The target is DNA-damage-inducible protein I from Enterobacterales, with this sequence: MHVEVTINKSKKLPKGAVPALAVELDKRLKYRWPDIKTNVKLASSDGLSIRGGTSDDREIIEEILQEIWESADDWFQP

The starting binder is a nanobody, numbered sequentially along its chain: QWQLVESGGGLVQAGGSLRLSCTASGFTRRLPQMGWYRQTAGNEREWVAFIFGSRYKRYADSVKGRFTISRDNAKNTVYLQMNSLKPEDTAVYYCATRPGILSDGYSWGQGTPVTVSS

Modelled complex:
């Protein structure tokens, strides 16, 4: 299963936040899917692209992303 | 369902101070990113400051040293302390947030007008 998160490049994000988010997402997703491939990049819009897996997998990944977003102090050290 | 509610705007003399507040009313989850923008008539919204998490703060060059952003994480509230105000700071001030990383844009408040007279 391959997961790609795109973040709109026009939005304000802290320097280093995209790499830190990528590390945290990979850690949390690999706990559940050890062979998962993940990528986080800047693009013209926000989005989530998943190749492989099921619709149930997508729902779980969306909730994990939201949990990461809400817990920024846990994974982002300025 | 939920909304950003700004307060604290008003009329103030140059050199004075105001404290703006913004609360995510009706939102039960945490908002890691909150920020302030401002707009004058006929212009695009200009970024002023943002806070990410509890510690990461950044400011536009035009307000550095005069404005301070802070937050109360327990209430999803962000503040903007504006000191040494200038007539150029006259604008409608908007609070903004990204409720989720997959949100296709910012969520905006209705704005609070600030007028700085000489």
């Amino acid at each position: 299963m391959h997961v790609e998160v795109t973040i709109n490049k026009s939005k304000k994000l802290p320097k280093g936040a995209v790499p830190a988010l990528a590390v945290e997402l990979d850690k949390r997703l690999k706990y559940r899917w050890p062979d998962i491939k993940t990528n986080v990049k800047l693009a013209s819009s926000d989005g989530l692209s998943i190749r492989g897996g099921t619709s149930d997998d997508r729902e779980i990944i969306e909730e994990i992303l939201q949990e990461i977003w809400e817990s920024a102090d846990d994974w982002f050290q300025p | 369902q939920w909304q950003l509610v700004e307060s604290g705007g008003g009329l103030v003399q140059a050199g004075g101070s105001l404290r703006l507040s913004c609360t995510a009313s009706g939102f039960t989850r945490r908002l890691p990113q909150m920020g302030w923008y401002r707009q004058t008539a006929g212009n695009e919204r200009e970024w002023v400051a943002f806070i990410f998490g509890s510690r990461y703060k950044r400011y536009a060059d035009s307000v550095k040293g005069r404005f301070t952003i802070s937050r109360d994480n327990a209430k999803n509230t962000v503040y903007l302390q504006m000191n040494s105000l200038k007539p150029e700071d006259t604008a409608v001030y908007y609070c903004a947030t990204r409720p989720g990383i997959l949100s296709d844009g910012y969520s905006w408040g209705q704005g609070t007008p600030v007028t700085v007279s000489s």

All structures and outcomes below are computed by a structural model, so they are plausible predictions that no experiment has checked.

## Round 1: R29P and F52P

The starting design is the first template, the running best on which edits are made. Its R29, in CDR1, forms salt bridges with target E63 and E70, while F52, in CDR2, nestles among target P14, W69, A72, W75 and F76. With R29P and F52P, the design ranks far lower. No reliable pose emerges. Proline may both leave the hydrophobic patch uncovered and distort the loops.

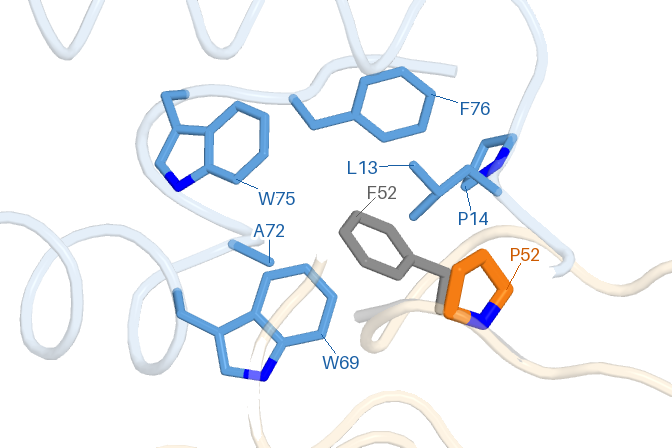
F52P is overlaid on the template's pose near target P14, W69, W75 and F76, with the old side chain gray, the new one orange and target residues blue. In every panel, a dashed line is a polar contact in that particular model; the text goes by what most predictions agree on, which may be fewer bonds.

## Round 2: P32R and I101V

P32R replaces a CDR1 proline resting on target W69, and I101V shortens a CDR3 side chain touching target I7, L21, L65 and W69. The pair is computed to be strongly unfavorable. The binder cannot be placed with confidence, perhaps because arginine crowds W69 or valine underfills the hydrophobic pocket.

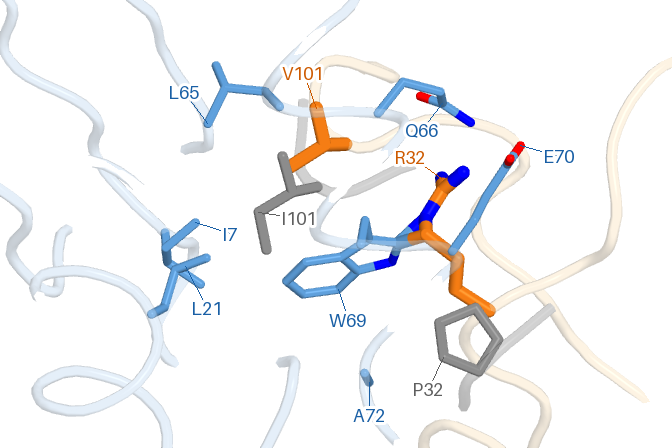
I101V and P32R are shown with target I7, L21, L65, W69 and E70.

## Round 3: Q33L and S54D

Binder Q33 hydrogen-bonds to the backbone of target K12 and touches W69; binder S54 hydrogen-bonds to target D73. Q33L and S54D leave the ranking about level, and the template stays. L33 keeps only the W69 contact. D54 retains the backbone bond but puts two acids together, a cost that a new salt bridge from binder R30 to target D73 may offset.

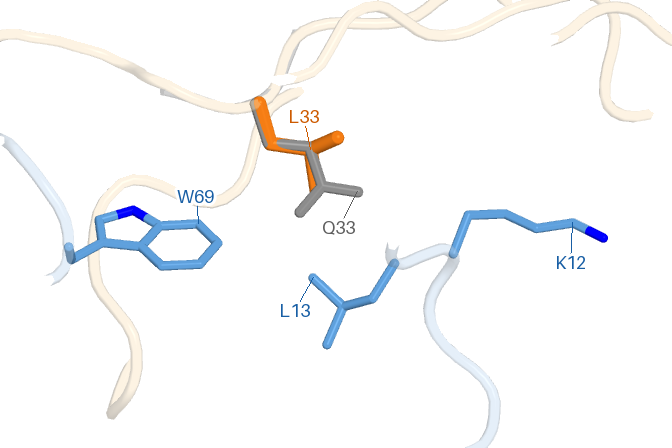
Q33L appears beside target K12, L13 and W69.

## Round 4: F52H and S103L

F52H puts a smaller, polar ring against the target's patch around W69 and F76, and S103L enlarges a CDR3 residue that grazes target D46. This variant ranks far below the template. It has no dependable pose to inspect, though histidine is plausibly a poor partner for such a nonpolar surface.

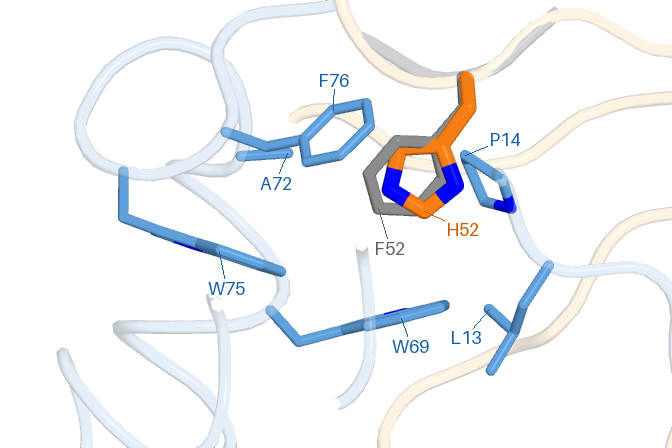
F52H is overlaid on the template's pose among target P14, W69, W75 and F76.

## Round 5: S54G and G100E

S54G removes the hydroxyl that bonds to target D73, while G100E adds an acid where CDR3 skims target Q66 and W69. The result is computed to be roughly neutral, and neither edit is kept. G54 still bonds to D73 through its backbone and E100 makes only glancing contacts, suggesting that neither the lost hydroxyl nor the added acid matters much.

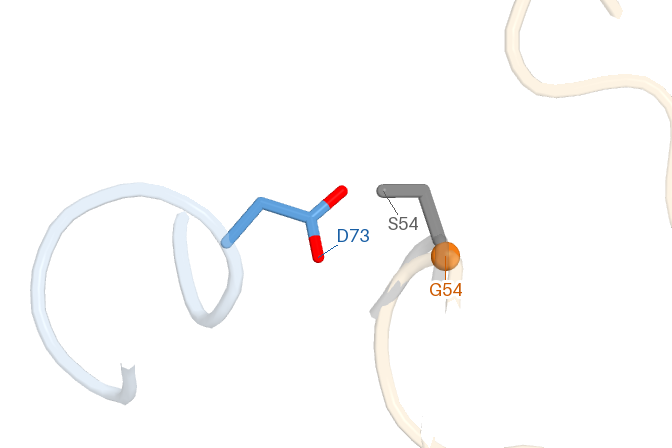
S54G is shown next to target D73.

## Round 6: R98F and I101M

Binder R98, in CDR3, lies against target K11 and W69 and forms a salt bridge with D46; binder I101 occupies the pocket beside target I7. After R98F and I101M, the ranking hardly moves, so the template stands. F98 gives up the salt bridge, touches target S10 and K11, and keeps a backbone bond to W69. M101 reaches the same residues as isoleucine, so the pocket seems to accept another hydrophobic shape.

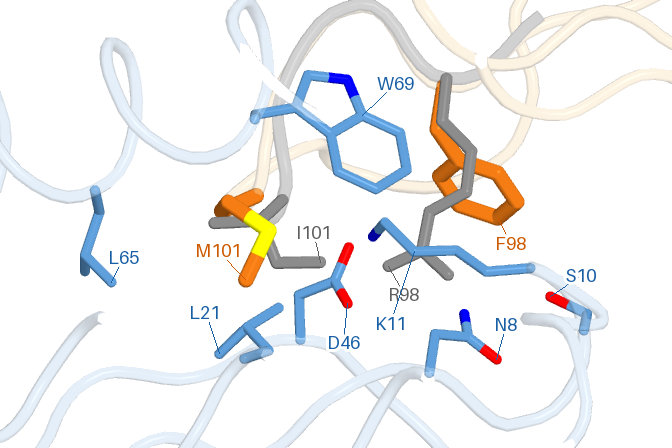
I101M and R98F appear with target S10, K11, L21, D46, L65 and W69.

## Round 7: P32K and G100M

P32K swaps the ring on target W69 for a long, charged chain, and G100M adds bulk where glycine brushes target Q66 and W69. Together they rank much lower. No convincing complex forms in the model; one possibility is that CDR1 depends on proline's compact, rigid shape.

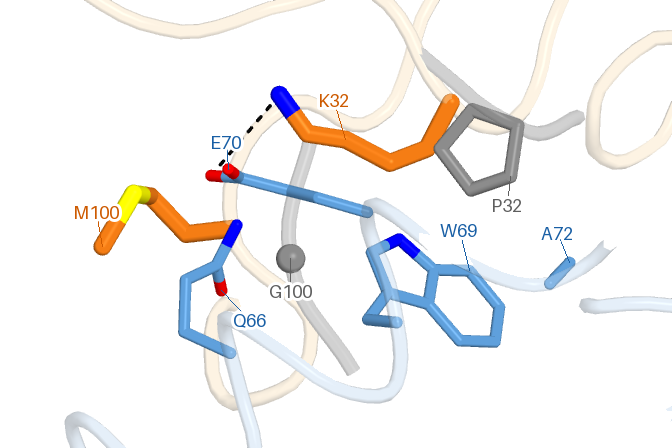
P32K and G100M are drawn with target Q66, W69, E70 and A72.

## Round 8: G100R and I101L

G100R lengthens the residue skimming target Q66 and W69, and I101L moves the branch point of the side chain touching target I7, L21, L65 and W69. The design ranks higher and becomes the template. R100 lies against Q66, while L101 touches I7 and W69 and forms a backbone hydrogen bond to target K11. Binder P99 gains a backbone bond to W69. CDR3 appears better seated, though neither edit can be credited alone.

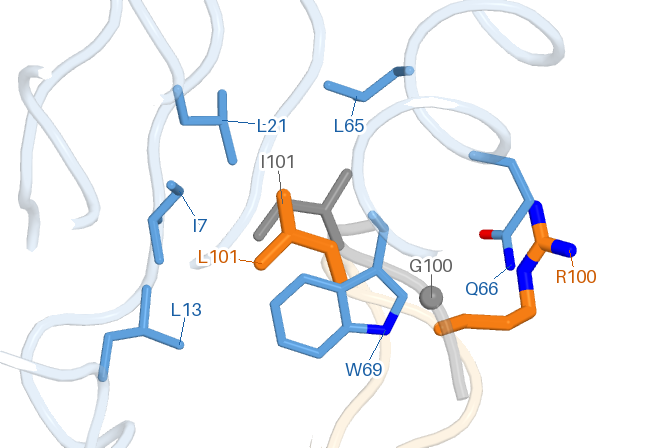
I101L and G100R are shown among target I7, L21, Q66 and W69.

## Round 9: F52Y and R55Y

F52Y adds a hydroxyl to the ring in the target's hydrophobic patch, and R55Y replaces a CDR2 arginine that hydrogen-bonds to target D73 and Q77. The computed effect is highly unfavorable. Y52 touches only target L13 and W69, and Y55 rests on target D73 and P78. The patch may have no room for a hydroxyl, forcing the ring to shift.

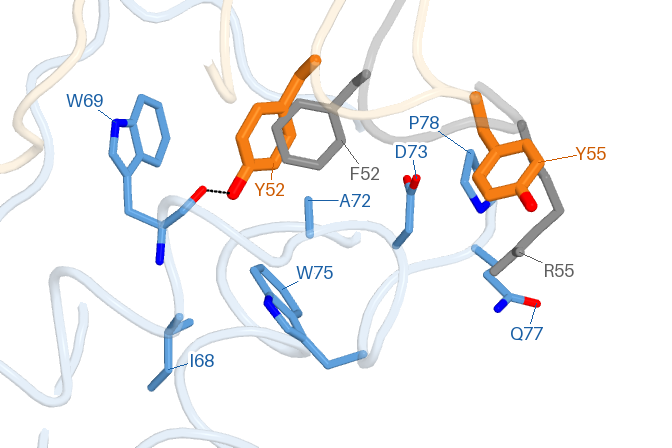
F52Y and R55Y appear near target W69, D73, W75, Q77 and P78.

## Round 10: P32M and L102N

In this template, P32 touches target W69 and E70, and L102, in CDR3, touches target V5, D46 and L65. With P32M and L102N, the variant ranks far lower. M32 meets target E70 and A72 but leaves W69, N102 retains only L65, and several CDR3 contacts from round 8 disappear. Poorer hydrophobic packing at either site could be responsible.

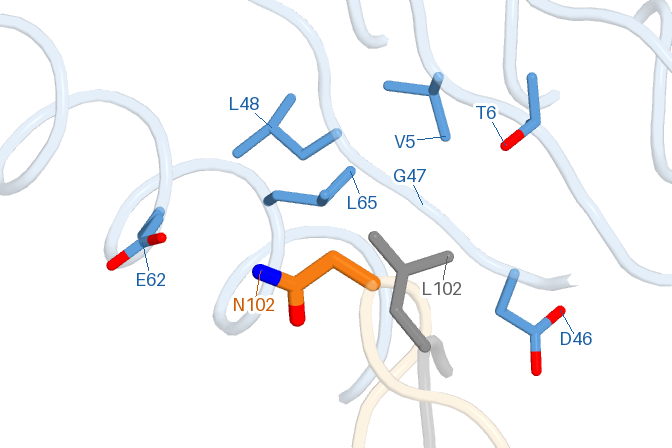
L102N is shown with target V5, D46, L48 and L65.

## Round 11: F52K and L102N

F52K brings a charge to the patch around target W69 and F76, while L102N again makes the contact with target V5 and L65 polar. This combination is computed to be very unfavorable. The pose is unresolved, but burying lysine or asparagine against nonpolar groups would probably cost hydration with little in return.

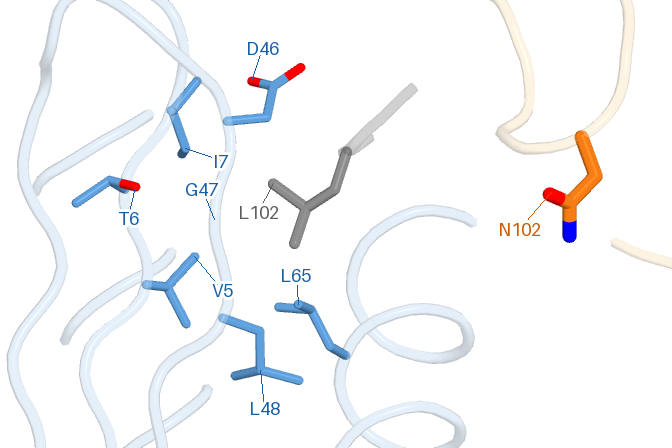
L102N is overlaid on the template's pose near target V5, D46 and L65.

## Round 12: R29Q and Y56I

R29Q neutralizes the partner of target E63 and E70, and Y56I replaces a CDR2 ring lying on target P14, F76 and P78. The design ranks much lower. Q29 touches E70 without the salt bridges, and I56 keeps tyrosine's partners. Elsewhere, binder F52 loses target W75 and binder L102 loses target L65. These modest shifts do not clearly explain so large a drop.

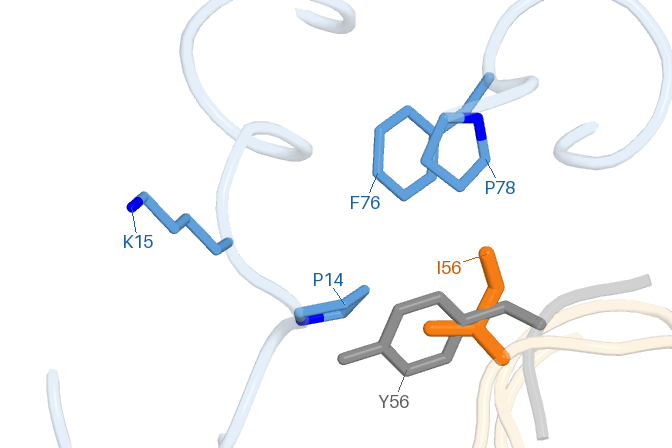
Y56I appears beside target P14, K15, F76 and P78.

## Round 13: F52V and R98Y

F52V shrinks the side chain spanning the target's hydrophobic patch, and R98Y replaces the arginine on target K11 and W69. The variant ranks far beneath the template. Y98 preserves both contacts, whereas V52 reaches only target P14. That makes the lost phenyl ring the likelier cause, although the pairing cannot prove it.

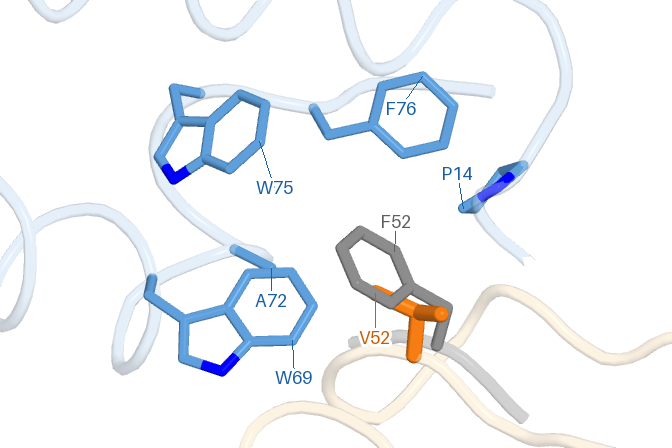
F52V is drawn with target P14, W69, A72, W75 and F76.

## Round 14: P32V and G53Y

P32V replaces the proline on target W69 and E70, and G53Y adds a large ring where CDR2 passes close to target A72 and D73. The edits are computed to be sharply unfavorable. The model settles on no clear pose. Valine may not reproduce proline's backbone geometry, or tyrosine may not fit.

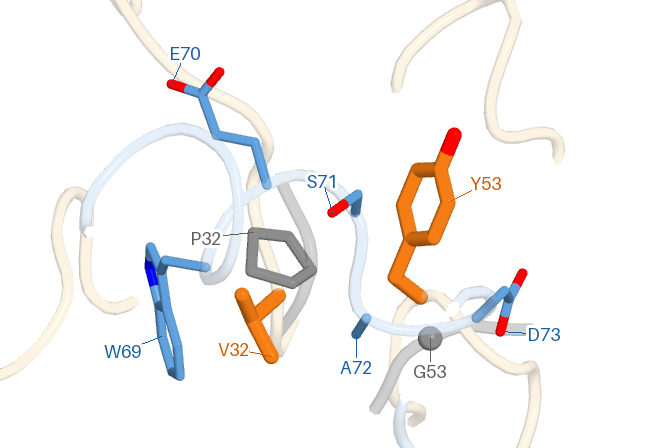
P32V and G53Y are overlaid on the template's pose by target W69, E70, A72 and D73.

## Round 15: Q33L and R98L

Binder Q33 and R98 both touch target W69, and R98 also holds its positive charge close to target K11. Q33L with R98L ranks higher, giving a new template. Both leucines contact W69, and L98 keeps its backbone bond there and its packing on K11. Binder Y106 regains a hydrogen bond to the backbone of target K12. Less charge repulsion and more nonpolar surroundings for W69 are plausible reasons.

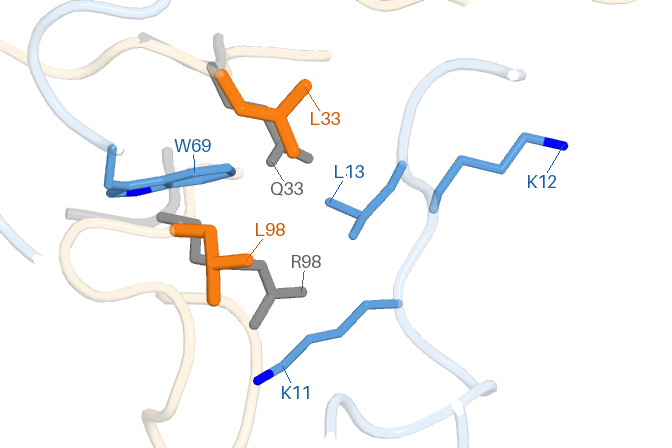
R98L and Q33L are shown with target K11, K12, L13 and W69.

## Round 16: P32H and L101E

P32H changes the proline against target W69 and E70, and L101E puts an acid where leucine touches target I7, L13 and W69. The resulting design ranks far lower. There is no trustworthy pose, but a charge in that hydrophobic pocket is probably costly, and losing proline may add to the damage.

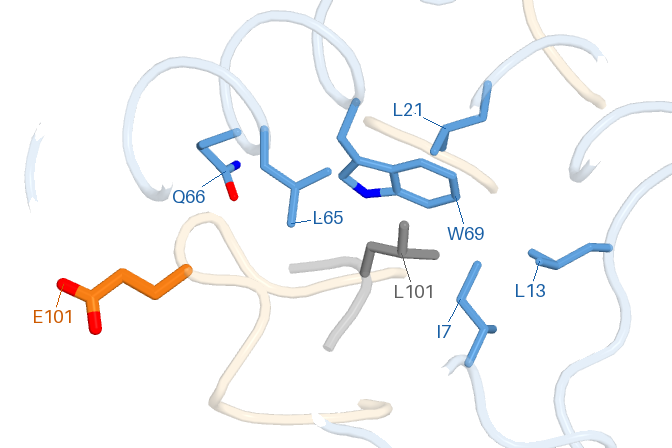
L101E is overlaid on the template's pose among target I7, L13, L21, L65 and W69.

## Round 17: R30Y and P99N

R30Y alters a CDR1 residue that grazes target E70, and P99N alters one whose backbone bonds to target Q66 and W69. The ranking is essentially unchanged, and the template is retained. Y30 stays peripheral, while N99 keeps the Q66 bond and loses the other. Neither side chain seems central to the interface.

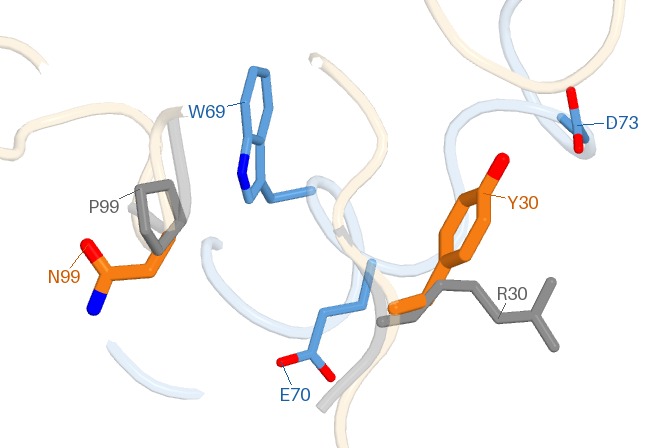
P99N and R30Y appear with target W69, E70 and D73.

## Round 18: R29G and R58D

R29G removes a side chain that forms a salt bridge with target E70, and R58D reverses a CDR2 charge with no lasting target contact. The pair is computed to be favorable and is carried forward. G29 only brushes E70, and D58 makes no steady contact. However, binder R30 gains a backbone bond to E70, and binder F50 reaches target L13. Glycine may let CDR1 settle differently, though the contacts leave the cause uncertain.

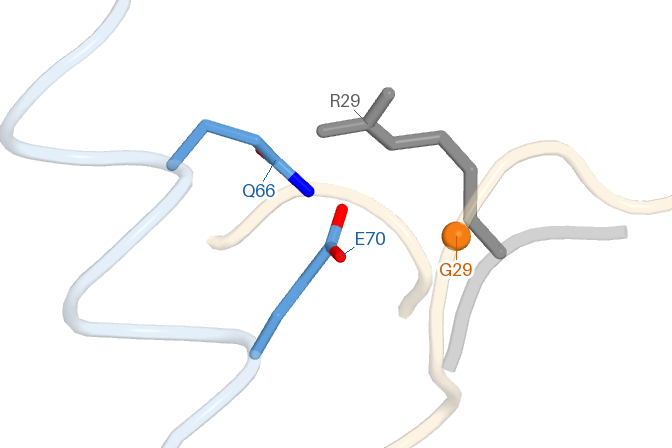
R29G is shown near target Q66 and E70.

## Round 19: Y56V and D104S

Y56V trims the residue on target P14, F76 and P78, and D104S removes a CDR3 acid without a persistent target contact. This design ranks higher, and both edits are kept. V56 holds the same partners, while S104 lightly touches target D46. Removing a negative charge near D46 may help, since binder D104 sat close to it in earlier templates, but the two effects are not separated.

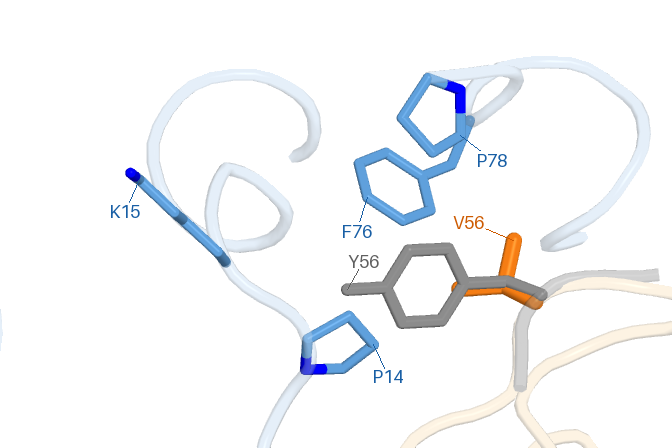
Y56V appears beside target P14, K15, F76 and P78.

## What the predictions favor

The best design carries R29G, Q33L, Y56V, R58D, R98L, G100R, I101L and D104S. It ranks far higher than the start, and its interface is predicted with confidence.

Its sequence is: QWQLVESGGGLVQAGGSLRLSCTASGFTGRLPLMGWYRQTAGNEREWVAFIFGSRVKDYADSVKGRFTISRDNAKNTVYLQMNSLKPEDTAVYYCATLPRLLSSGYSWGQGTPVTVSS

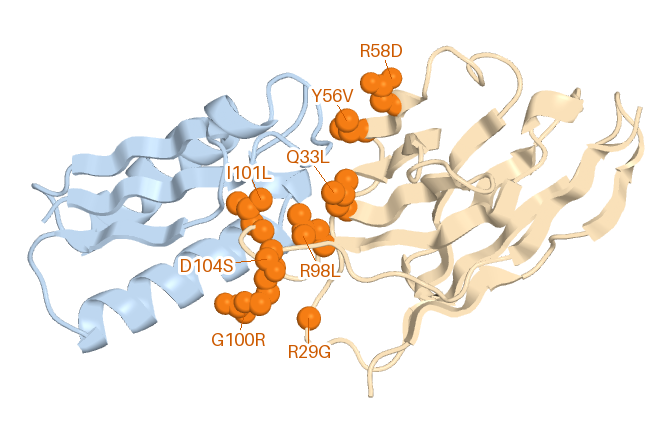
The whole final complex shows the target in pale blue and the binder in pale orange, with side chains that differ from the start as orange spheres.

The predictions favor a binder that surrounds target W69 with well-fitting nonpolar side chains. Binder F52 spans the patch from target P14 to F76, and binder P32 rests on target W69 and E70. Every variant replacing either ranks far lower, though always with a second edit present. Leucines at binder positions 33 and 98 extend this cover. Position 101 suits a sizeable aliphatic residue facing target I7 and L21, and position 102 suits leucine against target V5 and L65.

Around that core, binder W47 and F50 lie on target K12, and valine suffices at position 56. Binder R100 rests on target Q66, while binder residues 30, 54, 98, 99, 101 and 103 supply backbone hydrogen bonds. The starting salt bridges appear dispensable. The predictions argue against replacing P32 or F52, against polar or charged side chains at 101 and 102 and, more tentatively, against like charges beside target K11 and D46.